A nanobody against a tetratricopeptide repeat-containing protein

A glutamate on one of this protein's helices lay where two loops of the starting nanobody met, flanked by a patch of largely nonpolar side chains. Every structure and outcome described here came from computational prediction, and none was tested experimentally.

Target sequence: MTAVSRVLNDIVSLRMSHCRAEQAAGAAQYHLAVQHYRACLEAAECRQDCQAVQFFALKLSGCYEQMGLPEKAAHFRALANVEDLPGLLG

Starting nanobody: QVQLQESGGGLVQPGGSLRLSCAASGRIFSLSPLGWFRQAPGKGREFVASISGNGGSTDYTDSVKGRFTISRDNAKNTMYLQMNNLKPEDTATYYCARQPLTHPGRGSEDYAHWGQGTQVTVSS

The two are predicted to dock like this:
């Protein structure tokens, strides 16, 4: 199995983790939600999907804010607010 | 799959300069921070410098501040380390790596996709 198989596994893993994160966050289980949202972020990074990275970073920021962890929340909020870096630098 | 490769190392006299390059075999993700580490014989791998994905934020270990400059050229998919006023204690194998977005920090455990390294030797 090659790079194609990894891409498909990343997509399936992303969808499953996203569903689990949403369910945990809806139940106010933020410690569990962040575990799944971090998996989503990792998958988005592997796919080099800037929009997905920003989306899941924003979700992580919200979860960490609810957990009372402002330094982590600020880190992921900053990541979520970065748009189109290659175009901005170019 | 992206692979990182360092180049530009060599033998140089104290006070000299070298420019290291870190090139990817494919596109470097623009949001991922990149960093330089070094390892001298008998020592652990130590943080040297890092640069944010947007290139606007840099970080350096104290012993290289003012002498080393990290930069990033997104058009060329390459990161650089300009090393000026080199000292014998800068002698090491220099490595580049990517920092996963989930693992902020300066530790070698916070970086992945390590290159094979390039040797820098500073001696008279």
């Amino acid at each position: 199995m090659t790079a194609v198989s990894r891409v498909l596994n990343d997509i399936v893993s992303l969808r499953m983790s996203h569903c689990r994160a949403e369910q945990a966050a809806g139940a106010a289980q933020y410690h569990l939600a962040v575990q799944h949202y971090r998996a989503c972020l990792e998958a988005a990074e592997c796919r080099q999907d800037c929009q997905a990275v920003q989306f899941f970073a924003l979700k992580l920021s919200g979860c960490y804010e609810q957990m009372g962890l402002p330094e982590k929340a600020a880190h992921f909020r900053a990541l979520a607010n970065v748009e189109d870096l290659p175009g901005l630098l170019g | 799959q992206v692979q990182l490769q360092e180049s530009g190392g060599g033998l140089v006299q104290p006070g000299g300069s070298l420019r290291l390059s870190c090139a990817a075999s494919g596109r470097i993700f623009s949001l991922s921070p990149l960093g330089w580490f070094r390892q001298a014989p008998g020592k652990g791998r130590e943080f040297v410098a890092s640069i944010s994905g947007n290139g606007g934020s840099t970080d350096y270990t104290d012993s290289v501040k003012g002498r080393f400059t990290i930069s990033r050229d997104n058009a060329k998919n390459t990161m650089y380390l300009q090393m000026n006023n080199l000292k014998p204690e800068d002698t090491a194998t220099y490595y580049c790596a990517r920092q996963p977005l989930t693992h902020p920090g300066r530790g070698s455990e916070d970086y992945a996709h390590w290159g094979q390294g390039t040797q820098v030797t500073v001696s008279s």

Residues are numbered sequentially along each chain, without an antibody numbering scheme. The glutamate was target Glu45, which made hydrogen bonds with binder Ser32 in CDR1 and the backbone of binder Leu101 in CDR3. Binder Phe29, Leu31 and Leu101 gathered around target Val53. Further along CDR3, Thr102 met target Arg38 and Pro104 met target His75, while Asn54 in CDR2 rested on target Leu85. Each trial mutated the best binder so far, called the parent.

Trial 1. With p.Gly55Arg, the nanobody was predicted to bind worse than the parent. Gly55 in CDR2 had made no lasting contact with the target, and the variant could not be placed with confidence. No lost contact explained this, although glycine permits loop conformations that are costly for arginine. The starting design remained the parent.

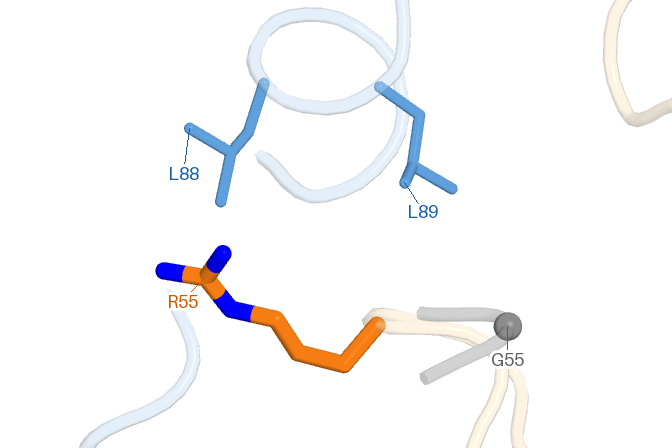
Binder p.Gly55Arg overlaid on the parent's pose near target Leu88 and Leu89, with the old residue gray, the new one orange and target residues blue. These views use one predicted model apiece and draw its polar contacts as dashes; the description keeps to bonds found in a majority of the models.

Trial 2. The CDR3 mutation p.Arg98Asn scored far below the parent and was dropped. Arg98 had only grazed target Glu45, and the asparagine variant had no reliable binding geometry. So faint a contact hardly explained the loss. Perhaps a long side chain here helped support the loop, and a short polar one could not.

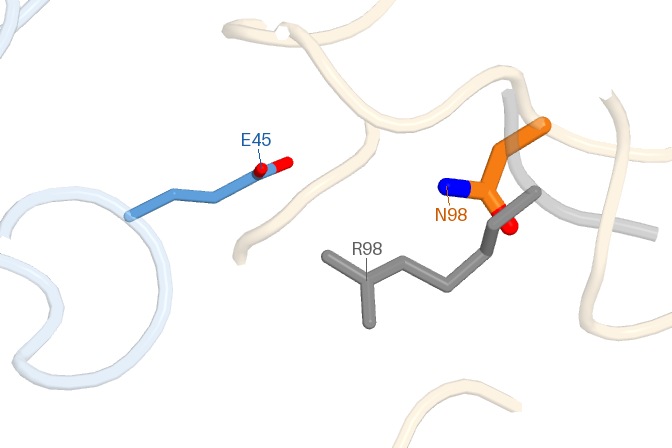
Binder p.Arg98Asn with target Glu45.

Trial 3. Together, p.Ser30Met and p.Pro100Val decreased predicted affinity, and neither was kept. Ser30 in CDR1 had brushed target Cys50, and Pro100 in CDR3 had brushed target Glu45. The variant's placement was uncertain. Added bulk at 30 or a less constrained backbone at 100 could have been responsible, but the trial did not separate them.

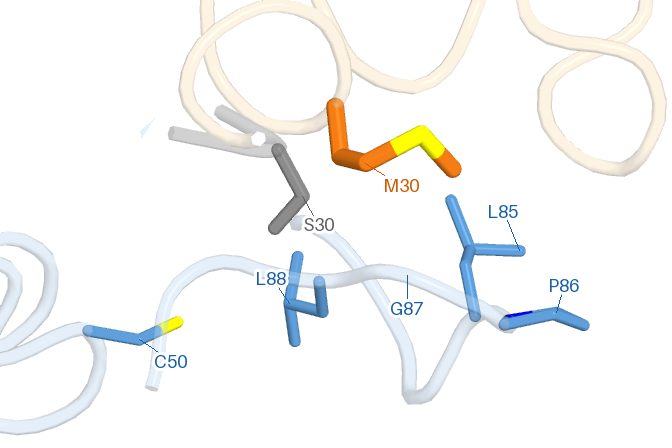
Binder p.Ser30Met with target Cys50 and the stretch from Leu85 to Leu88.

Trial 4. The variant carrying p.Leu31Ile was inferior by the score and was set aside. Leu31 in CDR1 had nestled against target Cys50, Val53 and Val82, whereas isoleucine gave no dependable pose. The two residues are equally large and similarly hydrophobic, but isoleucine branches next to the backbone. This patch therefore seemed sensitive to shape as well as greasiness.

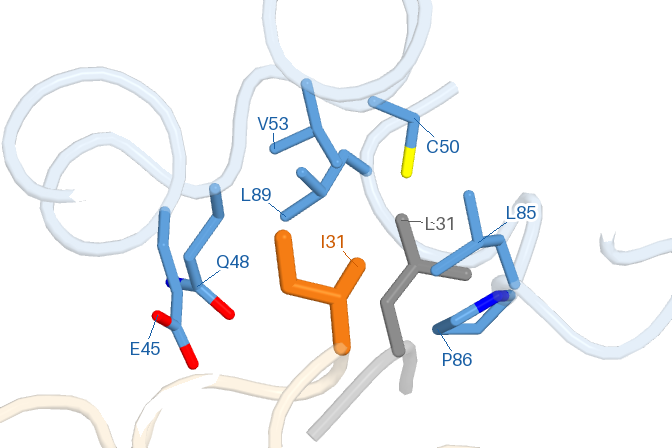
Binder p.Leu31Ile among target residues including Glu45, Cys50, Val53 and Leu85.

Trial 5. For p.Pro100Phe, the result was a large predicted loss, and the parent stood. The proline had made only glancing contact with target Glu45, and with phenylalanine the complex was poorly defined. Proline restricts the backbone, so it may have been holding the neighboring binder Leu101 in position. A bulky ring could also have crowded the loop.

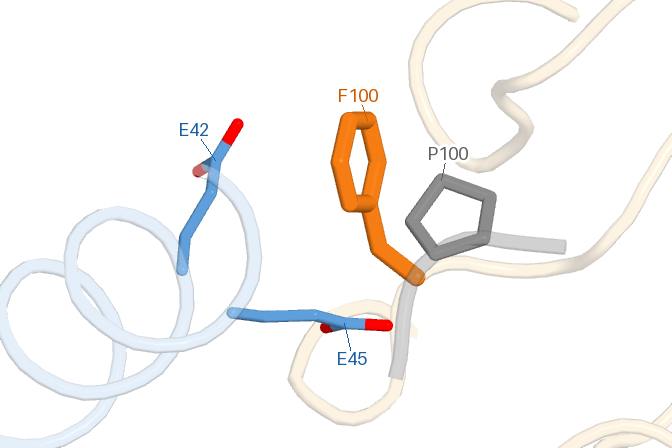
Binder p.Pro100Phe with target Glu42 and Glu45.

Trial 6. Combining p.Leu31Glu with p.Leu101Phe gave a nanobody predicted to bind far worse, and both mutations were discarded. Leu31 had covered target Cys50, Val53 and Val82, while Leu101 had fitted among target Leu41, Glu45, Val53 and Leu79. No convincing pose emerged. Either a charge on the nonpolar patch or an oversized ring in a leucine's place might have been enough.

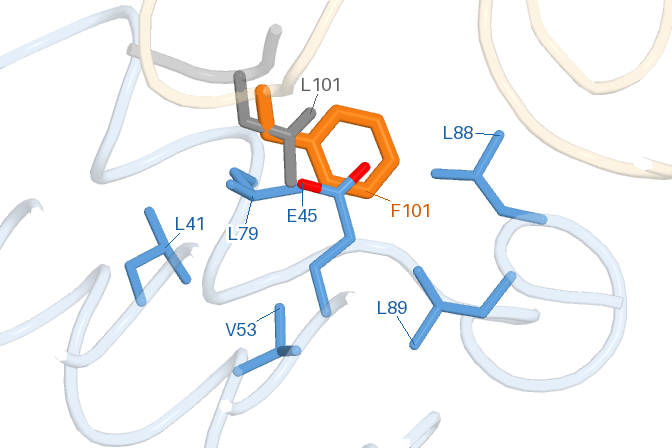
Binder p.Leu101Phe with target residues including Leu41, Glu45, Val53 and Leu79.

Trial 7. The CDR2 pair p.Asn54Tyr and p.Gly55Ser scored far below the parent and was not retained. Asn54 had lain against target Leu85, Gly55 had no regular partner, and the variant's position was unresolved. Tyrosine might have been too large there. However, this variant also lacked the glycine, as in trial 1, so altered loop geometry was just as plausible.

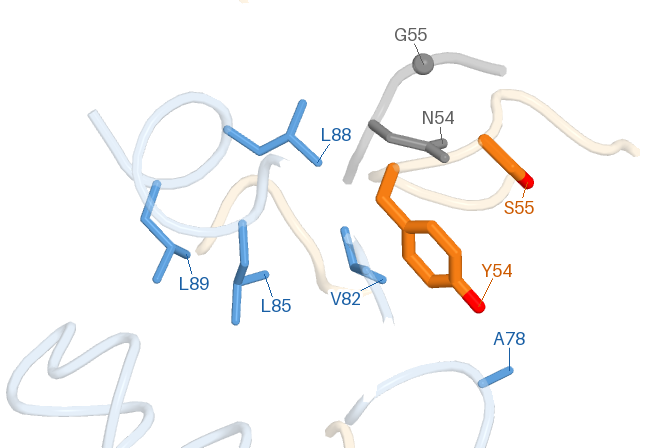
Binder p.Asn54Tyr and p.Gly55Ser with target residues including Val82, Leu85 and Leu88.

Trial 8. With p.Phe29Ala, predicted affinity decreased sharply, leaving the parent in place. The CDR1 phenylalanine had spread across target Glu45, Gln48, Cys50 and Val53, and the alanine variant could not be located reliably on the target. A methyl group cannot cover that much surface. Since this was the only mutation, it suggested that the ring was an important anchor.

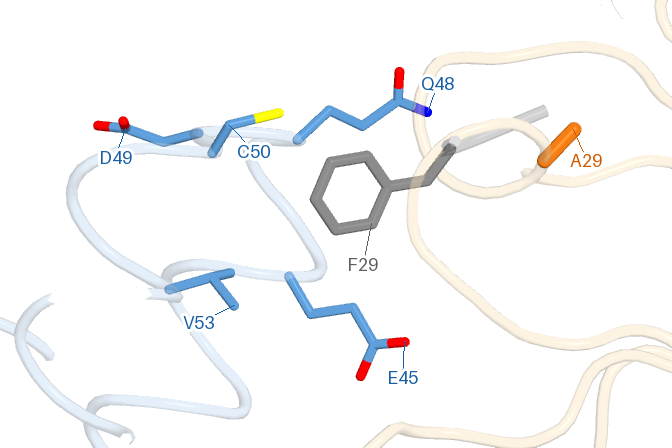
Binder p.Phe29Ala superimposed on the parent's pose, with target Glu45, Gln48, Asp49, Cys50 and Val53.

Trial 9. The set p.Phe29Leu, p.Ser30Phe, p.Ser32Asp and p.Gly53Ser was far inferior by the score and was rejected. It removed the Phe29 ring and enlarged Ser30 beside target Cys50. It also replaced Ser32, a hydrogen-bond partner of target Glu45, with an acid likely to repel it. Binder Gly53 had no persistent contact to lose. With no trustworthy pose and several changes, no single cause could be assigned.

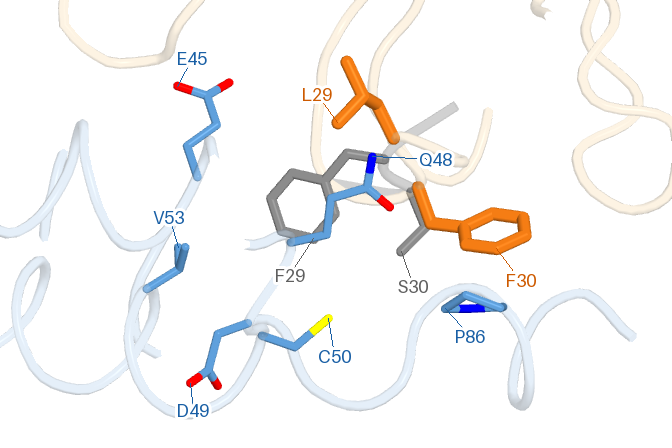
Binder p.Phe29Leu and p.Ser30Phe overlaid on the parent's pose, with target residues including Glu45, Gln48, Cys50 and Val53.

Trial 10. Changing CDR1 with p.Arg27Lys, p.Phe29Ile, p.Ser30Asp and p.Ser32Glu brought a large predicted loss, and the parent was kept. Arg27 and Ser30 had only skimmed target Gln48 and Cys50, respectively, while Phe29 and Ser32 had both engaged target Glu45. The new arrangement was uncertain. As in trial 9, losing the ring and bringing acid toward Glu45 were likely contributors, though neither was isolated.

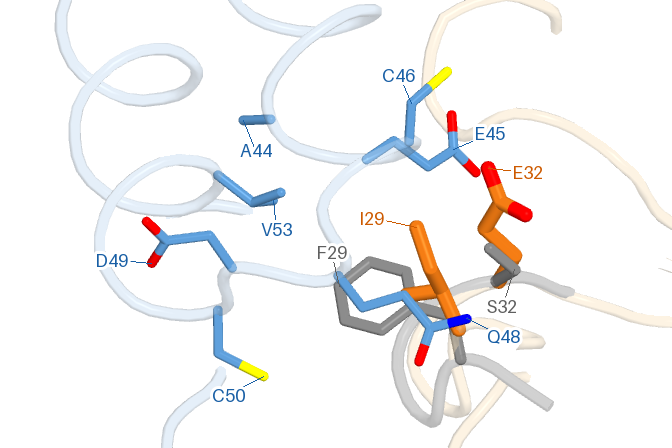
Binder p.Phe29Ile and p.Ser32Glu superimposed on the parent's pose, with target residues including Glu45, Gln48, Asp49 and Val53.

Trial 11. The nanobody with p.Gly53Lys was predicted to bind far worse and was abandoned. Binder Gly53 in CDR2 had not consistently touched the target, and the lysine variant had no well-defined pose. Contacts offered no explanation. The loop may have needed glycine's small size or backbone freedom, which would also fit trial 9.

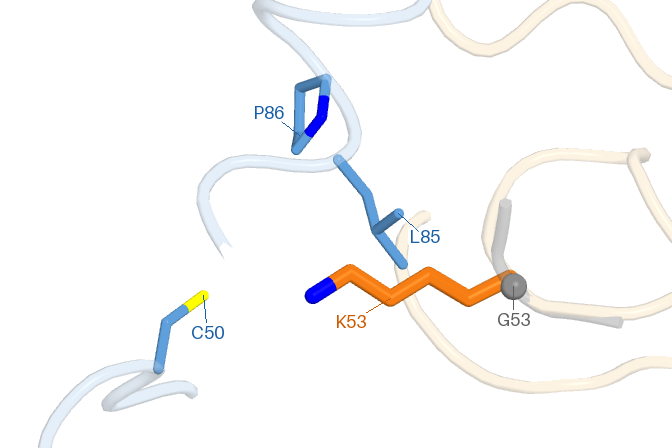
Binder p.Gly53Lys overlaid on the parent's pose, with target Cys50, Leu85 and Pro86.

Trial 12. The CDR3 mutation p.Thr102Ala scored above the parent and was carried forward. Thr102 had rested against target Arg38 and Leu41, with a backbone hydrogen bond to Arg38. Alanine kept both packing contacts but lost that bond, while the adjacent binder His103 gained a hydrogen bond to target Glu42. The smaller side chain may have let the loop settle differently, and threonine's hydroxyl appeared dispensable.

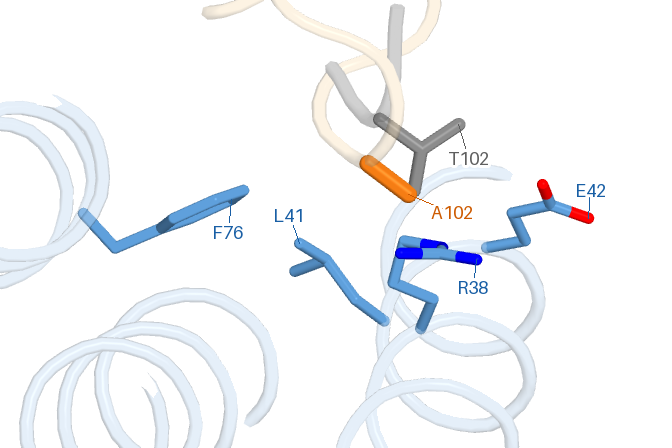
Binder p.Thr102Ala with target Arg38, Leu41, Glu42 and Phe76.

Trial 13. On the new parent, p.Leu101Asn decreased predicted affinity greatly and was not adopted. Leu101 had sat among target Leu41, Glu45, Val53 and Leu79, its backbone hydrogen-bonded to Glu45. Asparagine yielded no credible pose. It is close to leucine in size and could in principle make the same backbone bond, so the loss pointed to a need for hydrophobic packing.

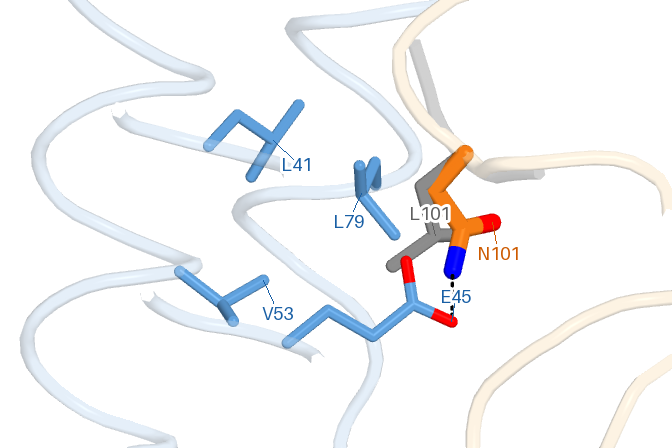
Binder p.Leu101Asn with target Leu41, Glu45, Val53 and Leu79.

Trial 14. The pair p.Arg27Gly and p.Leu101Asp was far inferior to the parent by the score, and both were dropped. In this parent, Arg27 in CDR1 had leaned on target Leu89, and Leu101 had filled its usual site. The variant could not be positioned securely. Burying a carboxylate beside target Glu45 would be costly, consistent with trial 13, but losing the arginine could also have mattered.

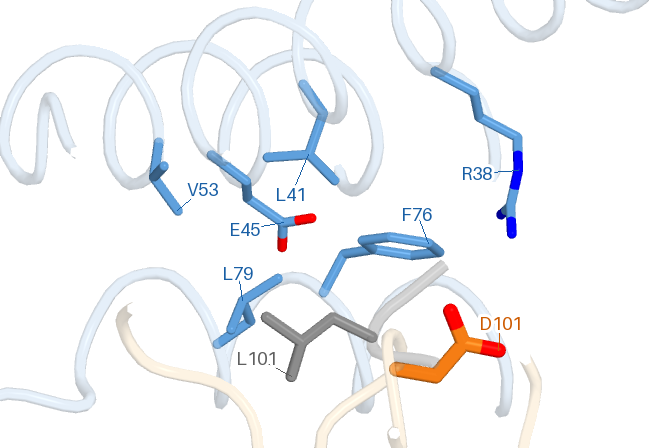
Binder p.Leu101Asp with target residues including Leu41, Glu45, Val53 and Leu79.

Trial 15. A large predicted loss followed p.Pro100His, so the parent was unchanged. Pro100 had again been only marginally in contact with target Glu45, and the histidine variant's pose was unreliable. Valine, phenylalanine and histidine differ chemically, yet each appeared in a lower-scoring design. Although valine was never tried alone, the pattern suggested that proline served to shape CDR3.

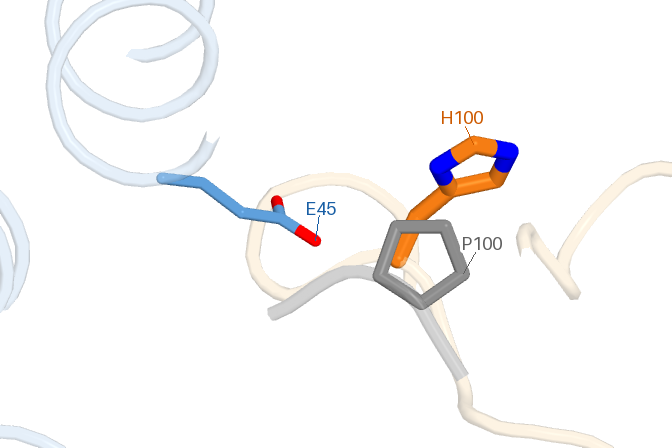
Binder p.Pro100His with target Glu45.

Trial 16. With p.Arg98Met, p.Gln99Arg, p.Ala102Thr and p.Pro104Tyr, the nanobody was predicted to bind better and became the parent. Arg98 had formed a salt bridge with target Glu45 in the preceding parent, whereas methionine only brushed it. Arg99 kept glutamine's light contact with Glu45 and also grazed target His75. The restored Thr102 regained its backbone hydrogen bond to target Arg38, still met Leu41 and reached Glu42. Pro104 had lain on target His75 and Phe76, while tyrosine lay on Lys72 and His75. Elsewhere, binder Arg27 gained a backbone hydrogen bond to target Gln48, and binder His103 lost its bond to target Glu42. No one mutation could be credited. Still, the charge at 98 was evidently dispensable here, and methionine may have supplied length that asparagine lacked in trial 2.

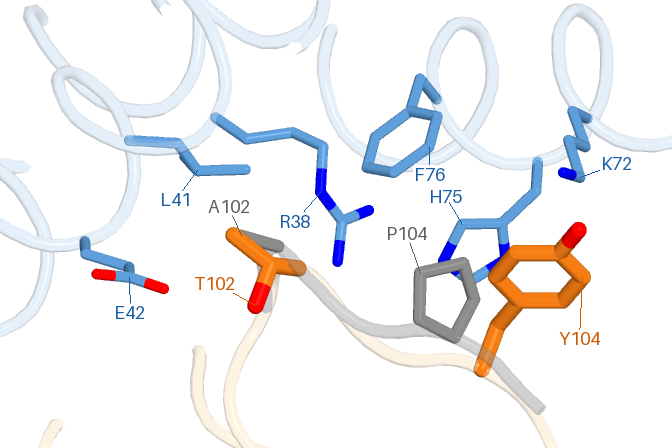
Binder p.Ala102Thr and p.Pro104Tyr with target residues including Arg38, Leu41, Lys72 and His75.

Trial 17. Introducing p.His103Glu and p.Tyr104Ile increased predicted affinity, and both were kept. His103 had made only faint contact with target Arg38 and His75, whereas glutamate formed a salt bridge with Arg38. Ile104 retained tyrosine's contacts with target Lys72 and His75 and added Phe76, while binder Thr102 lost its contact with target Glu42. Charge pairing and a compact hydrophobic side chain both plausibly helped, but their contributions were not separated.

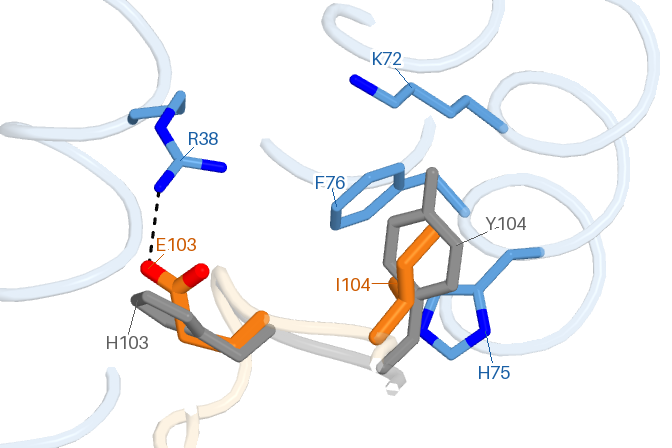
Binder p.His103Glu and p.Tyr104Ile with target Arg38, Lys72, His75 and Phe76.

The design from trial 17 was the best overall, scoring far above the start with a confidently predicted interface. Its net changes, all in CDR3, were p.Arg98Met, p.Gln99Arg, p.His103Glu and p.Pro104Ile.

Final nanobody: QVQLQESGGGLVQPGGSLRLSCAASGRIFSLSPLGWFRQAPGKGREFVASISGNGGSTDYTDSVKGRFTISRDNAKNTMYLQMNNLKPEDTATYYCAMRPLTEIGRGSEDYAHWGQGTQVTVSS

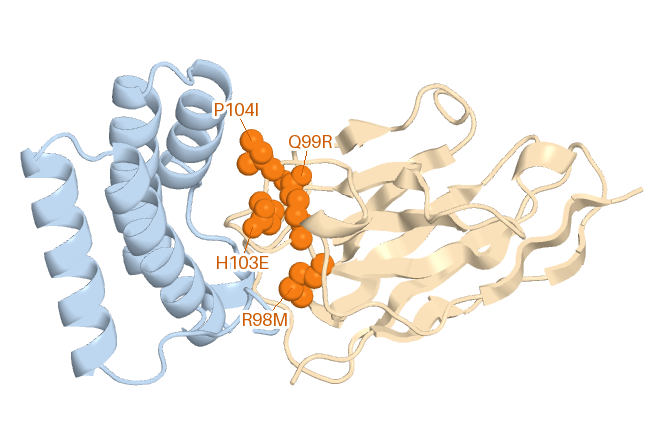
The final complex, with the target pale blue, the binder pale orange and side chains that differ from the start as orange spheres.

Against this target, the predictions favored a closely fitted hydrophobic core around target Val53: an aromatic ring at binder position 29 and leucines at 31 and 101. Target Glu45 was served by the neutral hydroxyl of binder Ser32 and the backbone of Leu101. At the edges, the best design kept binder Arg27 hydrogen-bonded to target Gln48 and binder Asn54 against target Leu85.

The room for predicted improvement lay in CDR3. Position 102 accepted alanine or threonine against target Arg38 and Leu41. The favored combination put an acid at 103 opposite target Arg38 and a branched hydrophobic residue at 104 against target Lys72, His75 and Phe76.

The predictions argued against shrinking binder Phe29, changing the branching at 31, or putting polar groups at 101 or asparagine at 98. Acids at 32 were also suspect, though tried only in combination. Finally, they favored leaving binder Pro100, Gly53 and Gly55 alone, probably because these residues shaped the loops despite making little or no contact themselves.